The target was the H-NS-like C-terminal domain-containing protein from Acinetobacter, annotated as a DNA-binding protein. The site lay along its helices, where a strip of leucine, isoleucine and methionine side chains is bordered by charged and polar ones.

Target sequence: MEIENLSKDQLECLIKKAQNQIVVVENTNLDDGYLKMFEIAKELGLTILELNEHGENRKLNKKPVVKADPKYRNPNNHKEVWAGRGKRPSWLNREIESGKTLESFLIV

The starting design, a 73-residue minibinder: SFMMDVRMKKQVWDSKLDAAQSDLNMWKQAKKDGDSDDTIRDKMMDAYNSLAFALQAVKDYAVAVAKWGAANQ

Co-folded model of the target and the binder:
Amino acid sequence: MEIENLSKDQLECLIKKAQNQIVVVENTNLDDGYLKMFEIAKELGLTILELNEHGENRKLNKKPVVKADPKYRNPNNHKEVWAGRGKRPSWLNREIESGKTLESFLIV
Amino acid sequence: SFMMDVRMKKQVWDSKLDAAQSDLNMWKQAKKDGDSDDTIRDKMMDAYNSLAFALQAVKDYAVAVAKWGAANQ
Repeated sequence: MEIENLSKDQLECLIKKAQNQIVVVENTNLDDGYLKMFEIAKELGLTILELNEHGENRKLNKKPVVKADPKYRNPNNHKEVWAGRGKRPSWLNREIESGKTLESFLIV
Repeated sequence: SFMMDVRMKKQVWDSKLDAAQSDLNMWKQAKKDGDSDDTIRDKMMDAYNSLAFALQAVKDYAVAVAKWGAANQ
């Protein structure tokens, strides 16, 4: 479309159509984004309304009472720790399958 | 301008959505990997917080869109 060939009235009509299309696009963006947020909330076990009501209360319970002192630590990655109970972490399962003993990861 | 505000709010919202999706994916991976209960909970909390930020950002974006629409009546 050659803009410089349009009359003033044609330009005004085009501008109005573009403004209306921008509103349509922005509303589509809102719809798409809400769907994404609903899917994330659903996988977390929350509705958007529940999340909004609990926005200031972000207490998905971390163990708030006692952080059990880790009993085992990966010497090659100090963030990989285990308290010695519950499900054994995947880093430790891999190390044991490689032939290392659980005792070798004990924190002294 | 109102249109610049809409663009800025949209960009912030997109960023928060991406962070929320990324944190959700990390939580799901931690469960699949059998990470510690504490690690899985920390990643779930990260995803929850990121989603809460995305919820605030969409409110700001929706307000900016409404203001722009009203200004172009």

Each variant below added mutations to the running best and was ranked against it. All structures and binding effects were computed estimates that would need confirming by experiment.

## Variant 1: Ala54Ser/Leu55Phe

The predicted effect of Ala54Ser/Leu55Phe on binding was detrimental. On the binder's second helix, Ala54 had rested against target Met37, and Leu55 against target Leu51 and Asn52. The variant could not be placed reliably, so its contacts were unknown. A hydroxyl beside methionine or a rigid ring in place of leucine may have fitted poorly.

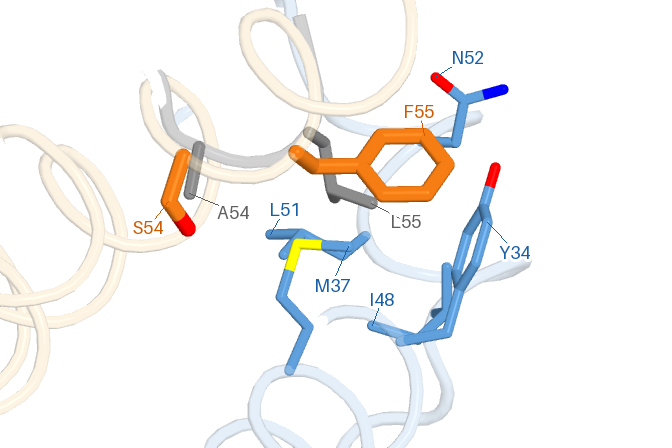
Ala54Ser/Leu55Phe laid onto the earlier pose near target Met37, Leu51 and Asn52, with old side chains gray, new ones orange and target residues blue. Throughout, dashed lines are the polar contacts of just the one model drawn; the description keeps to bonds found in a majority of the models.

## Variant 2: Leu24Tyr/Ala47Ile

With Leu24Tyr/Ala47Ile swapped in, the design ended up a weaker predicted binder. Binder Leu24, on the first helix, had touched target Ile40, Glu43 and Leu44, while binder Ala47 met the same leucine from the second helix. No dependable pose emerged, but enlarging both plausibly crowded that spot. The starting design stayed the running best.

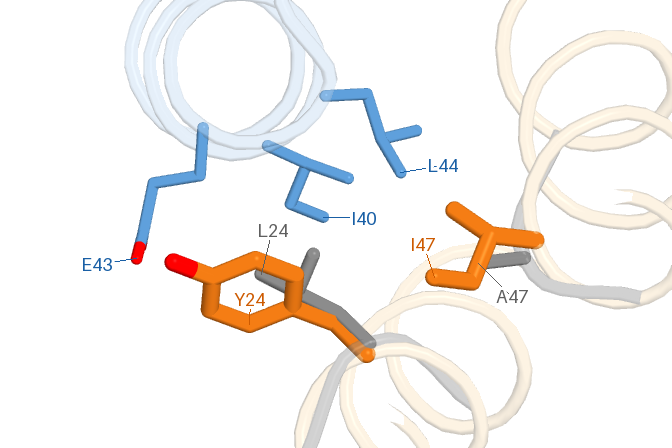
Leu24Tyr/Ala47Ile laid onto the earlier pose, beside target Ile40, Glu43 and Leu44.

## Variant 3: Tyr48Ile/Phe53Asp

Given Tyr48Ile/Phe53Asp, binding was expected to be greatly improved, and both mutations were carried forward. On the second helix, Tyr48 had lain against target Leu46, Leu51 and Leu60; the smaller isoleucine met target Leu44, Leu46 and His54. Binder Phe53 had lacked a steady partner, whereas aspartate formed a salt bridge with target Arg58.

Binder Met44 also gained contact with target Leu44, and binder Asn49 and Gln56 made hydrogen bonds to target Arg58 and Lys59, respectively. Compact packing and charge pairing may both have helped, though their shares could not be separated.

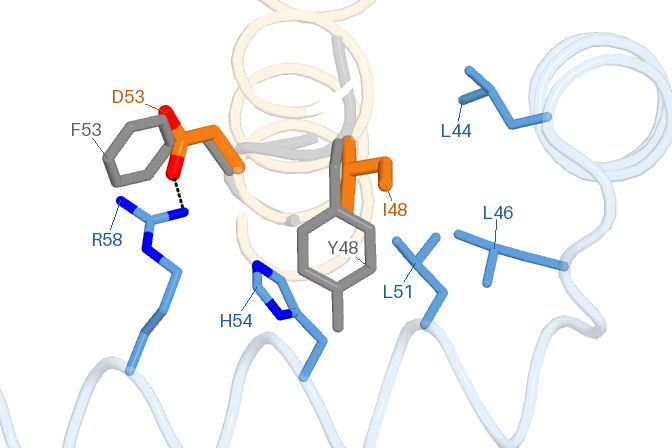
Tyr48Ile/Phe53Asp with the old binder laid onto the new pose, near target Leu44, Leu46, His54 and Arg58.

## Variant 4: Leu24Ser/Leu51Glu

Leu24Ser/Leu51Glu rendered the binder far less potent in the prediction. Binder Leu51 had nestled among target Met37, Ile40, Ala41 and Leu51, with binder Leu24 covering the adjoining patch. The variant had no trustworthy pose. Burying a carboxylate among hydrophobic groups is costly, which made Leu51Glu the likelier cause, although it was not tested alone.

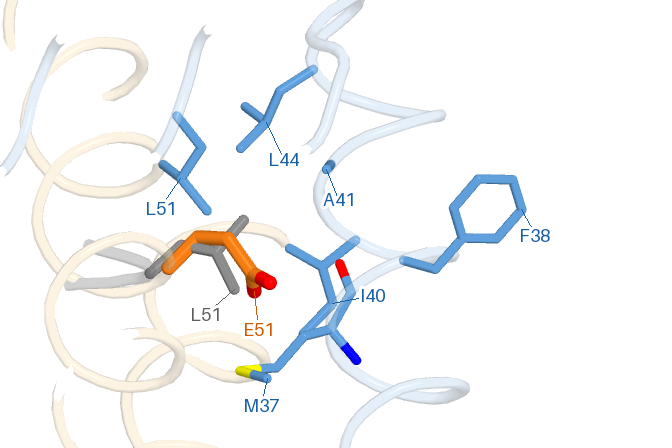
Leu51Glu laid onto the earlier pose, among target Met37, Ile40, Ala41 and Leu51.

## Variant 5: Gln56Asp/Trp68Leu

After Gln56Asp/Trp68Leu, the binder showed a gain in predicted affinity and became the running best. Binder position 56 exchanged a hydrogen bond to target Lys59 for a salt bridge, despite the like charge of target Glu56 nearby. Toward the end of the second helix, Trp68 had spanned target Gln19, Ile22 and Val23, and leucine kept only Val23.

Nearby hydrogen bonds shifted too, with binder Tyr61 losing one to target Asn29 and gaining one to the backbone of target Glu26. The salt bridge or an easier fit for the smaller side chain could have accounted for the gain.

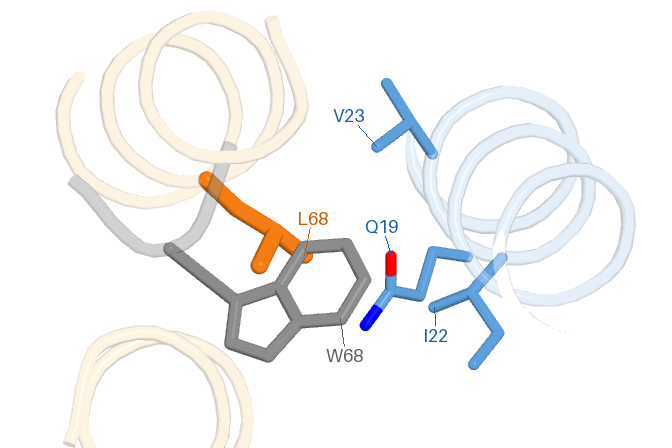
Trp68Leu beside target Gln19, Ile22 and Val23.

## Variant 6: Leu17Tyr/Leu24Ser

The computed effect of Leu17Tyr/Leu24Ser was about neutral, and the pair was not kept. On the first helix, Leu17 had touched target Met37, while tyrosine reached target Lys36 and Ile40. Binder Ser24 only grazed target Ile40 and Glu43 and lost Leu44. Either leucine was dispensable at position 24, or new packing elsewhere made up for it.

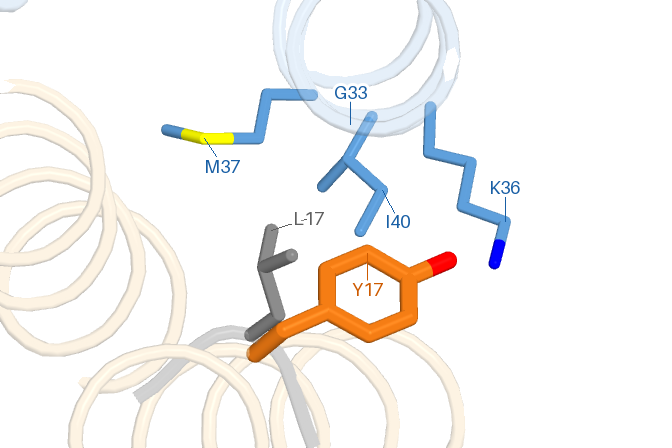
Leu17Tyr near target Gly33, Lys36, Met37 and Ile40.

## Variant 7: Val58Tyr/Gly69Gln

Swapping in Val58Tyr/Gly69Gln gave a stronger predicted binder and a new running best. On the second helix, Tyr58 kept valine's contacts with target Tyr34 and Met37, then extended to target Leu30, both lying against it and hydrogen bonding to its backbone. Binder Gln69 settled against target Val23, which glycine had hardly reached.

Both larger side chains seemed to fill available space. Together they were favored even though binder Trp13 lost its contacts with target Asn29, Leu30 and Met37.

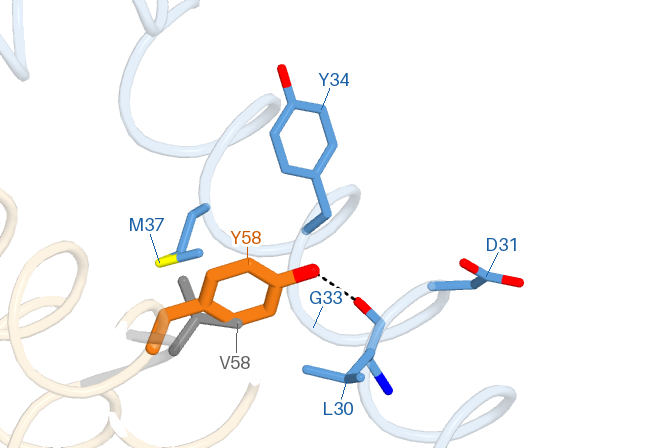
Val58Tyr beside target Leu30, Tyr34 and Met37.

## Variant 8: Trp27Phe/Met44Lys

Given Trp27Phe/Met44Lys, expected binding was essentially unaltered, so the running best stood. Binder Phe27 lost tryptophan's contact with target Glu43 but still met target Leu44. Binder Lys44 touched that leucine as methionine had, presumably through the hydrocarbon part of its side chain.

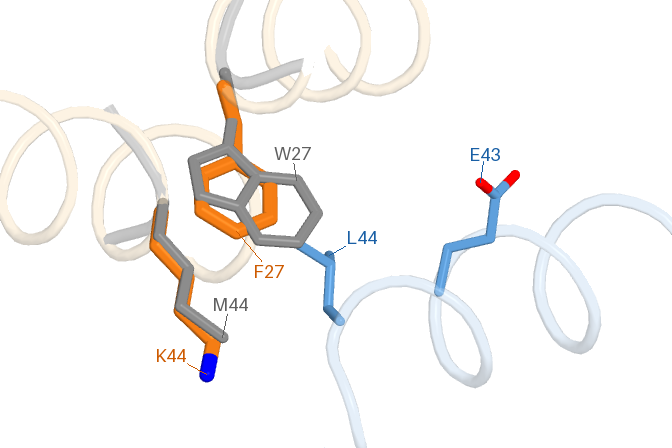
Trp27Phe/Met44Lys beside target Glu43 and Leu44.

## Variant 9: Lys9Arg/Asp46Asn

Lys9Arg/Asp46Asn left the modelled binder neither more nor less potent, and was set aside. The two positions, one on each binder helix, had no lasting contact with the target before or after, which probably explained the indifference.

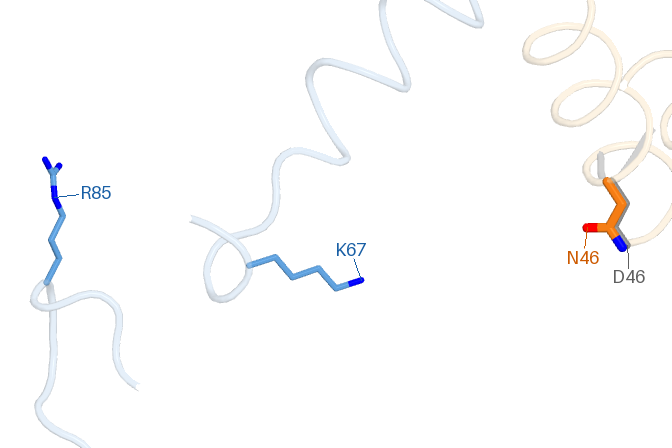
Asp46Asn with target Lys67 and Arg85.

## Variant 10: Gln21Ile/Tyr61Ile

After Gln21Ile/Tyr61Ile, the binder showed a large loss in predicted affinity. On the second helix, Tyr61 had hydrogen bonded to target Glu26 and Asn29 while leaning on Asn29 and Leu30. Isoleucine, shorter and without a hydroxyl, kept only Leu30. Binder position 21 meanwhile moved from target Ile40 to Lys36. The lost hydrogen bonds offered the readiest explanation, though Gln21Ile may have contributed.

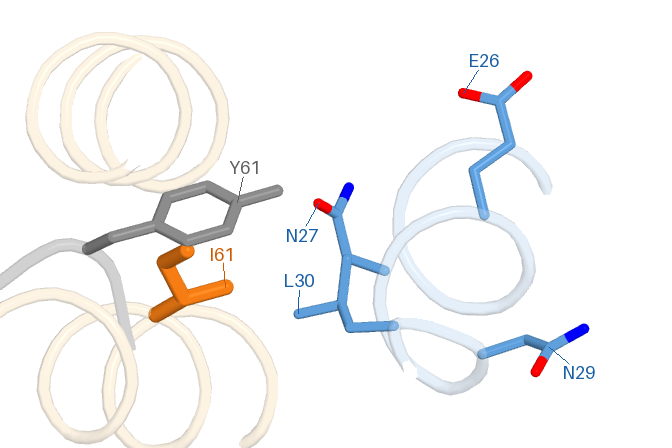
Tyr61Ile near target Glu26, Asn29 and Leu30.

## Variant 11: Trp13Leu/Leu17Asp

The modelled effect of Trp13Leu/Leu17Asp on binding was unfavorable. On the first helix, Trp13 had covered target Gly33, and leucine found no steady contact. Binder Asp17 touched target Lys36 as leucine had, but formed no salt bridge. Glycine leaves a hollow that a broad ring can fill, so losing that cover may have hurt, as may putting a charge near the hydrophobic strip.

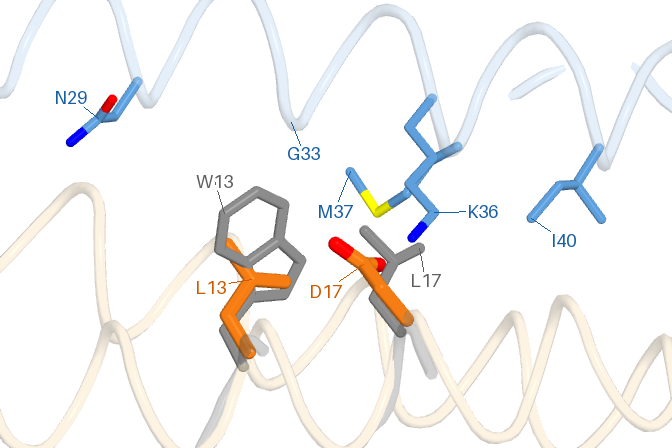
Trp13Leu/Leu17Asp near target Gly33, Lys36 and Met37.

## Variant 12: Met44Lys/Tyr58Trp

With Met44Lys/Tyr58Trp swapped in, the design was predicted to bind much like the running best, which stayed in place. Binder Lys44 again met target Leu44. Binder Trp58 reproduced tyrosine's contacts with target Leu30, Tyr34 and Met37, including the backbone hydrogen bond, suggesting that either aromatic donor could serve.

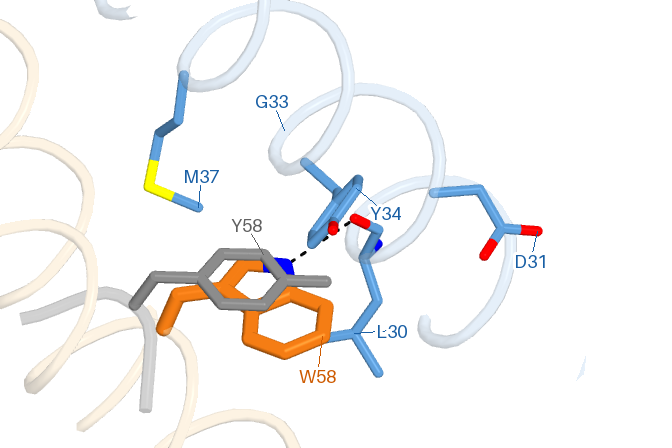
Tyr58Trp beside target Leu30, Tyr34 and Met37.

## Variant 13: Lys10Gly/Ala52Ile

Given Lys10Gly/Ala52Ile, binding was expected to be diminished. Glycine removed the contact between binder Lys10 and target Asn29, and may also have loosened the first helix. On the second helix, Ala52 had touched target Leu51; isoleucine instead met target His54, Gly55 and Arg58. Binder Ile48 and Asn49 lost their hold on target His54, and Asn49 its packing against target Arg58. Either mutation could have carried the cost.

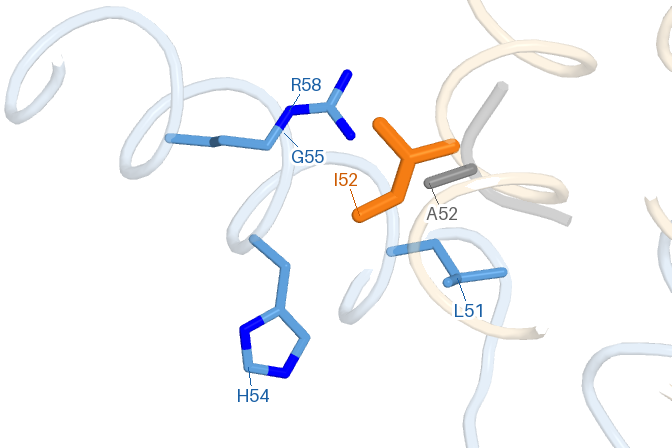
Ala52Ile among target Leu51, His54, Gly55 and Arg58.

## Variant 14: Asp23Ser/Asp46Leu

Asp23Ser/Asp46Leu rendered the binder about equally potent in the prediction and was not retained. Neither aspartate had steadily engaged the target, nor did their replacements, so these charges appeared to matter little to the interface.

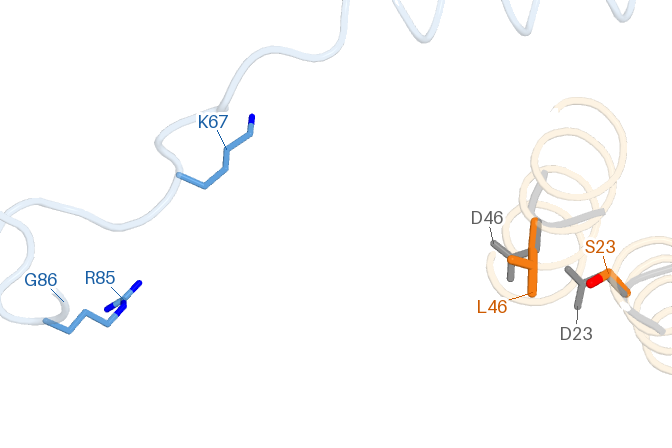
Asp23Ser/Asp46Leu with target Lys67, Arg85 and Gly86.

## Variant 15: Trp13Phe/Ala52Ile

After Trp13Phe/Ala52Ile, predicted affinity was on a par with the running best, which was kept. Binder Phe13 still covered target Gly33 and added Met37. Binder Ile52 made the same new contacts as in variant 13, with the same losses for its neighbors, but held on to target Leu51. Binder Asp56 gained a salt bridge with target Arg58.

The comparison pointed toward Lys10Gly as the earlier liability, although the added contacts here could have masked a cost of Ala52Ile.

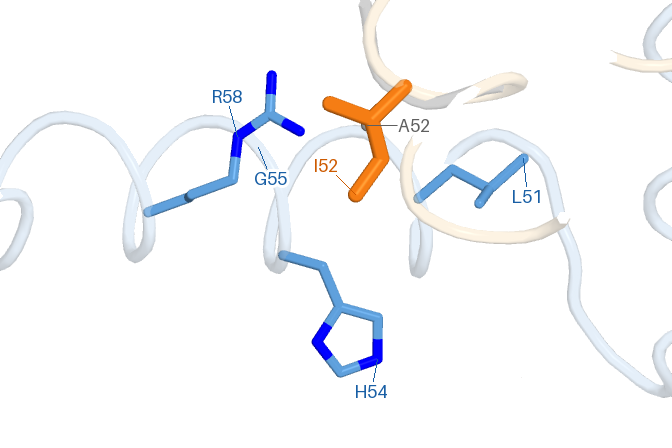
Ala52Ile beside target Leu51, His54, Gly55 and Arg58.

## Variant 16: Ser15Gln/Ile48Thr

The predicted effect of Ser15Gln/Ile48Thr was roughly neutral, and neither mutation was adopted. Binder position 15 stayed clear of the target. Binder Thr48 kept target His54 but gave up Leu44 and Leu46, while binder Met45 picked up a contact with that histidine. Isoleucine's extra hydrophobic packing therefore did not seem essential.

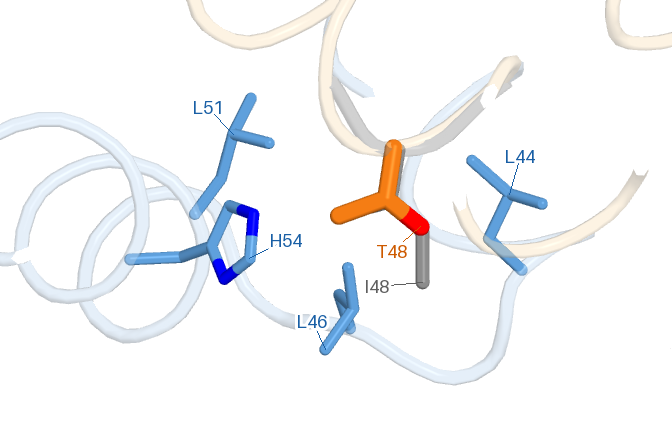
Ile48Thr near target Leu44, Leu46 and His54.

## Variant 17: Trp27Tyr/Leu51Met

Swapping in Trp27Tyr/Leu51Met left computed binding about level with the running best, which it did not replace. Binder Tyr27 kept target Leu44 and lost Glu43, as phenylalanine had. Binder Met51 retained target Met37, Ile40 and Leu51, missing only Ala41. A flexible hydrophobic side chain apparently suited this pocket about as well as leucine.

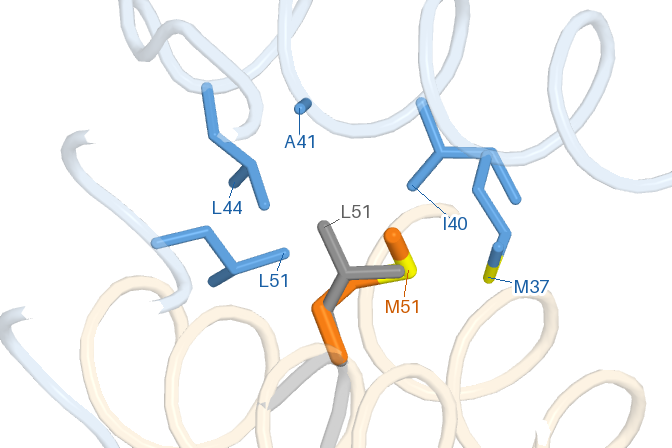
Leu51Met with the old binder laid onto the new pose, among target Met37, Ile40, Ala41 and Leu51.

## The overall best

Variant 7 finished as the best design, with predicted binding far better than the start and a confidently modelled interface. It carried Tyr48Ile/Phe53Asp/Gln56Asp/Val58Tyr/Trp68Leu/Gly69Gln, all on the second helix.

Final sequence: SFMMDVRMKKQVWDSKLDAAQSDLNMWKQAKKDGDSDDTIRDKMMDAINSLADALDAYKDYAVAVAKLQAANQ

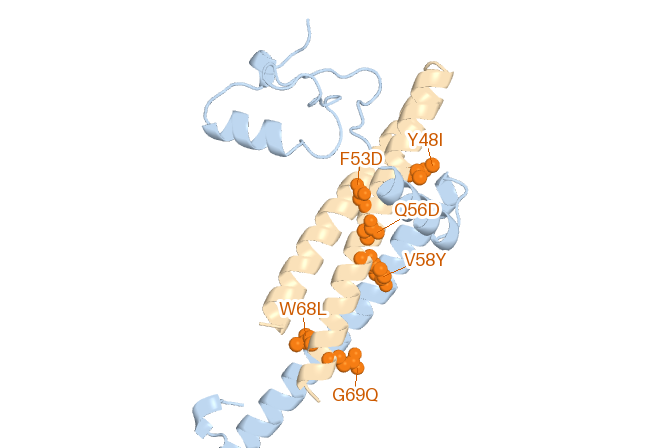
The whole final complex, with the target pale blue, the binder pale orange and side chains that differ from the start as orange spheres.

## What this target wants

Because mutations came in pairs, preferences at single positions remained inferences. At the center, the predictions favored leucine or methionine at binder position 51, facing target Met37, Ile40 and Leu51, and a compact side chain such as isoleucine or threonine at binder 48. Around target Leu30, they favored aromatics able to donate hydrogen bonds: tyrosine or tryptophan at binder 58, and tyrosine at 61.

At one end of the site, the preferred designs set aspartates at binder 53 and 56 against target Arg58 and Lys59. At the other, they placed binder Leu68 and Gln69 against target Val23. On the binder's first helix, the predictions supported keeping Lys10 and an aromatic ring at 13, while any of the rings tried at 27 served.

The binder changes to avoid, judging by the pairs predicted to bind worse, were above all a charge at 51 and the loss of Tyr61. Also disfavored were extra bulk at 24 and 47 together, serine at 54 with phenylalanine at 55, leucine at 13 with aspartate at 17, and probably glycine at 10.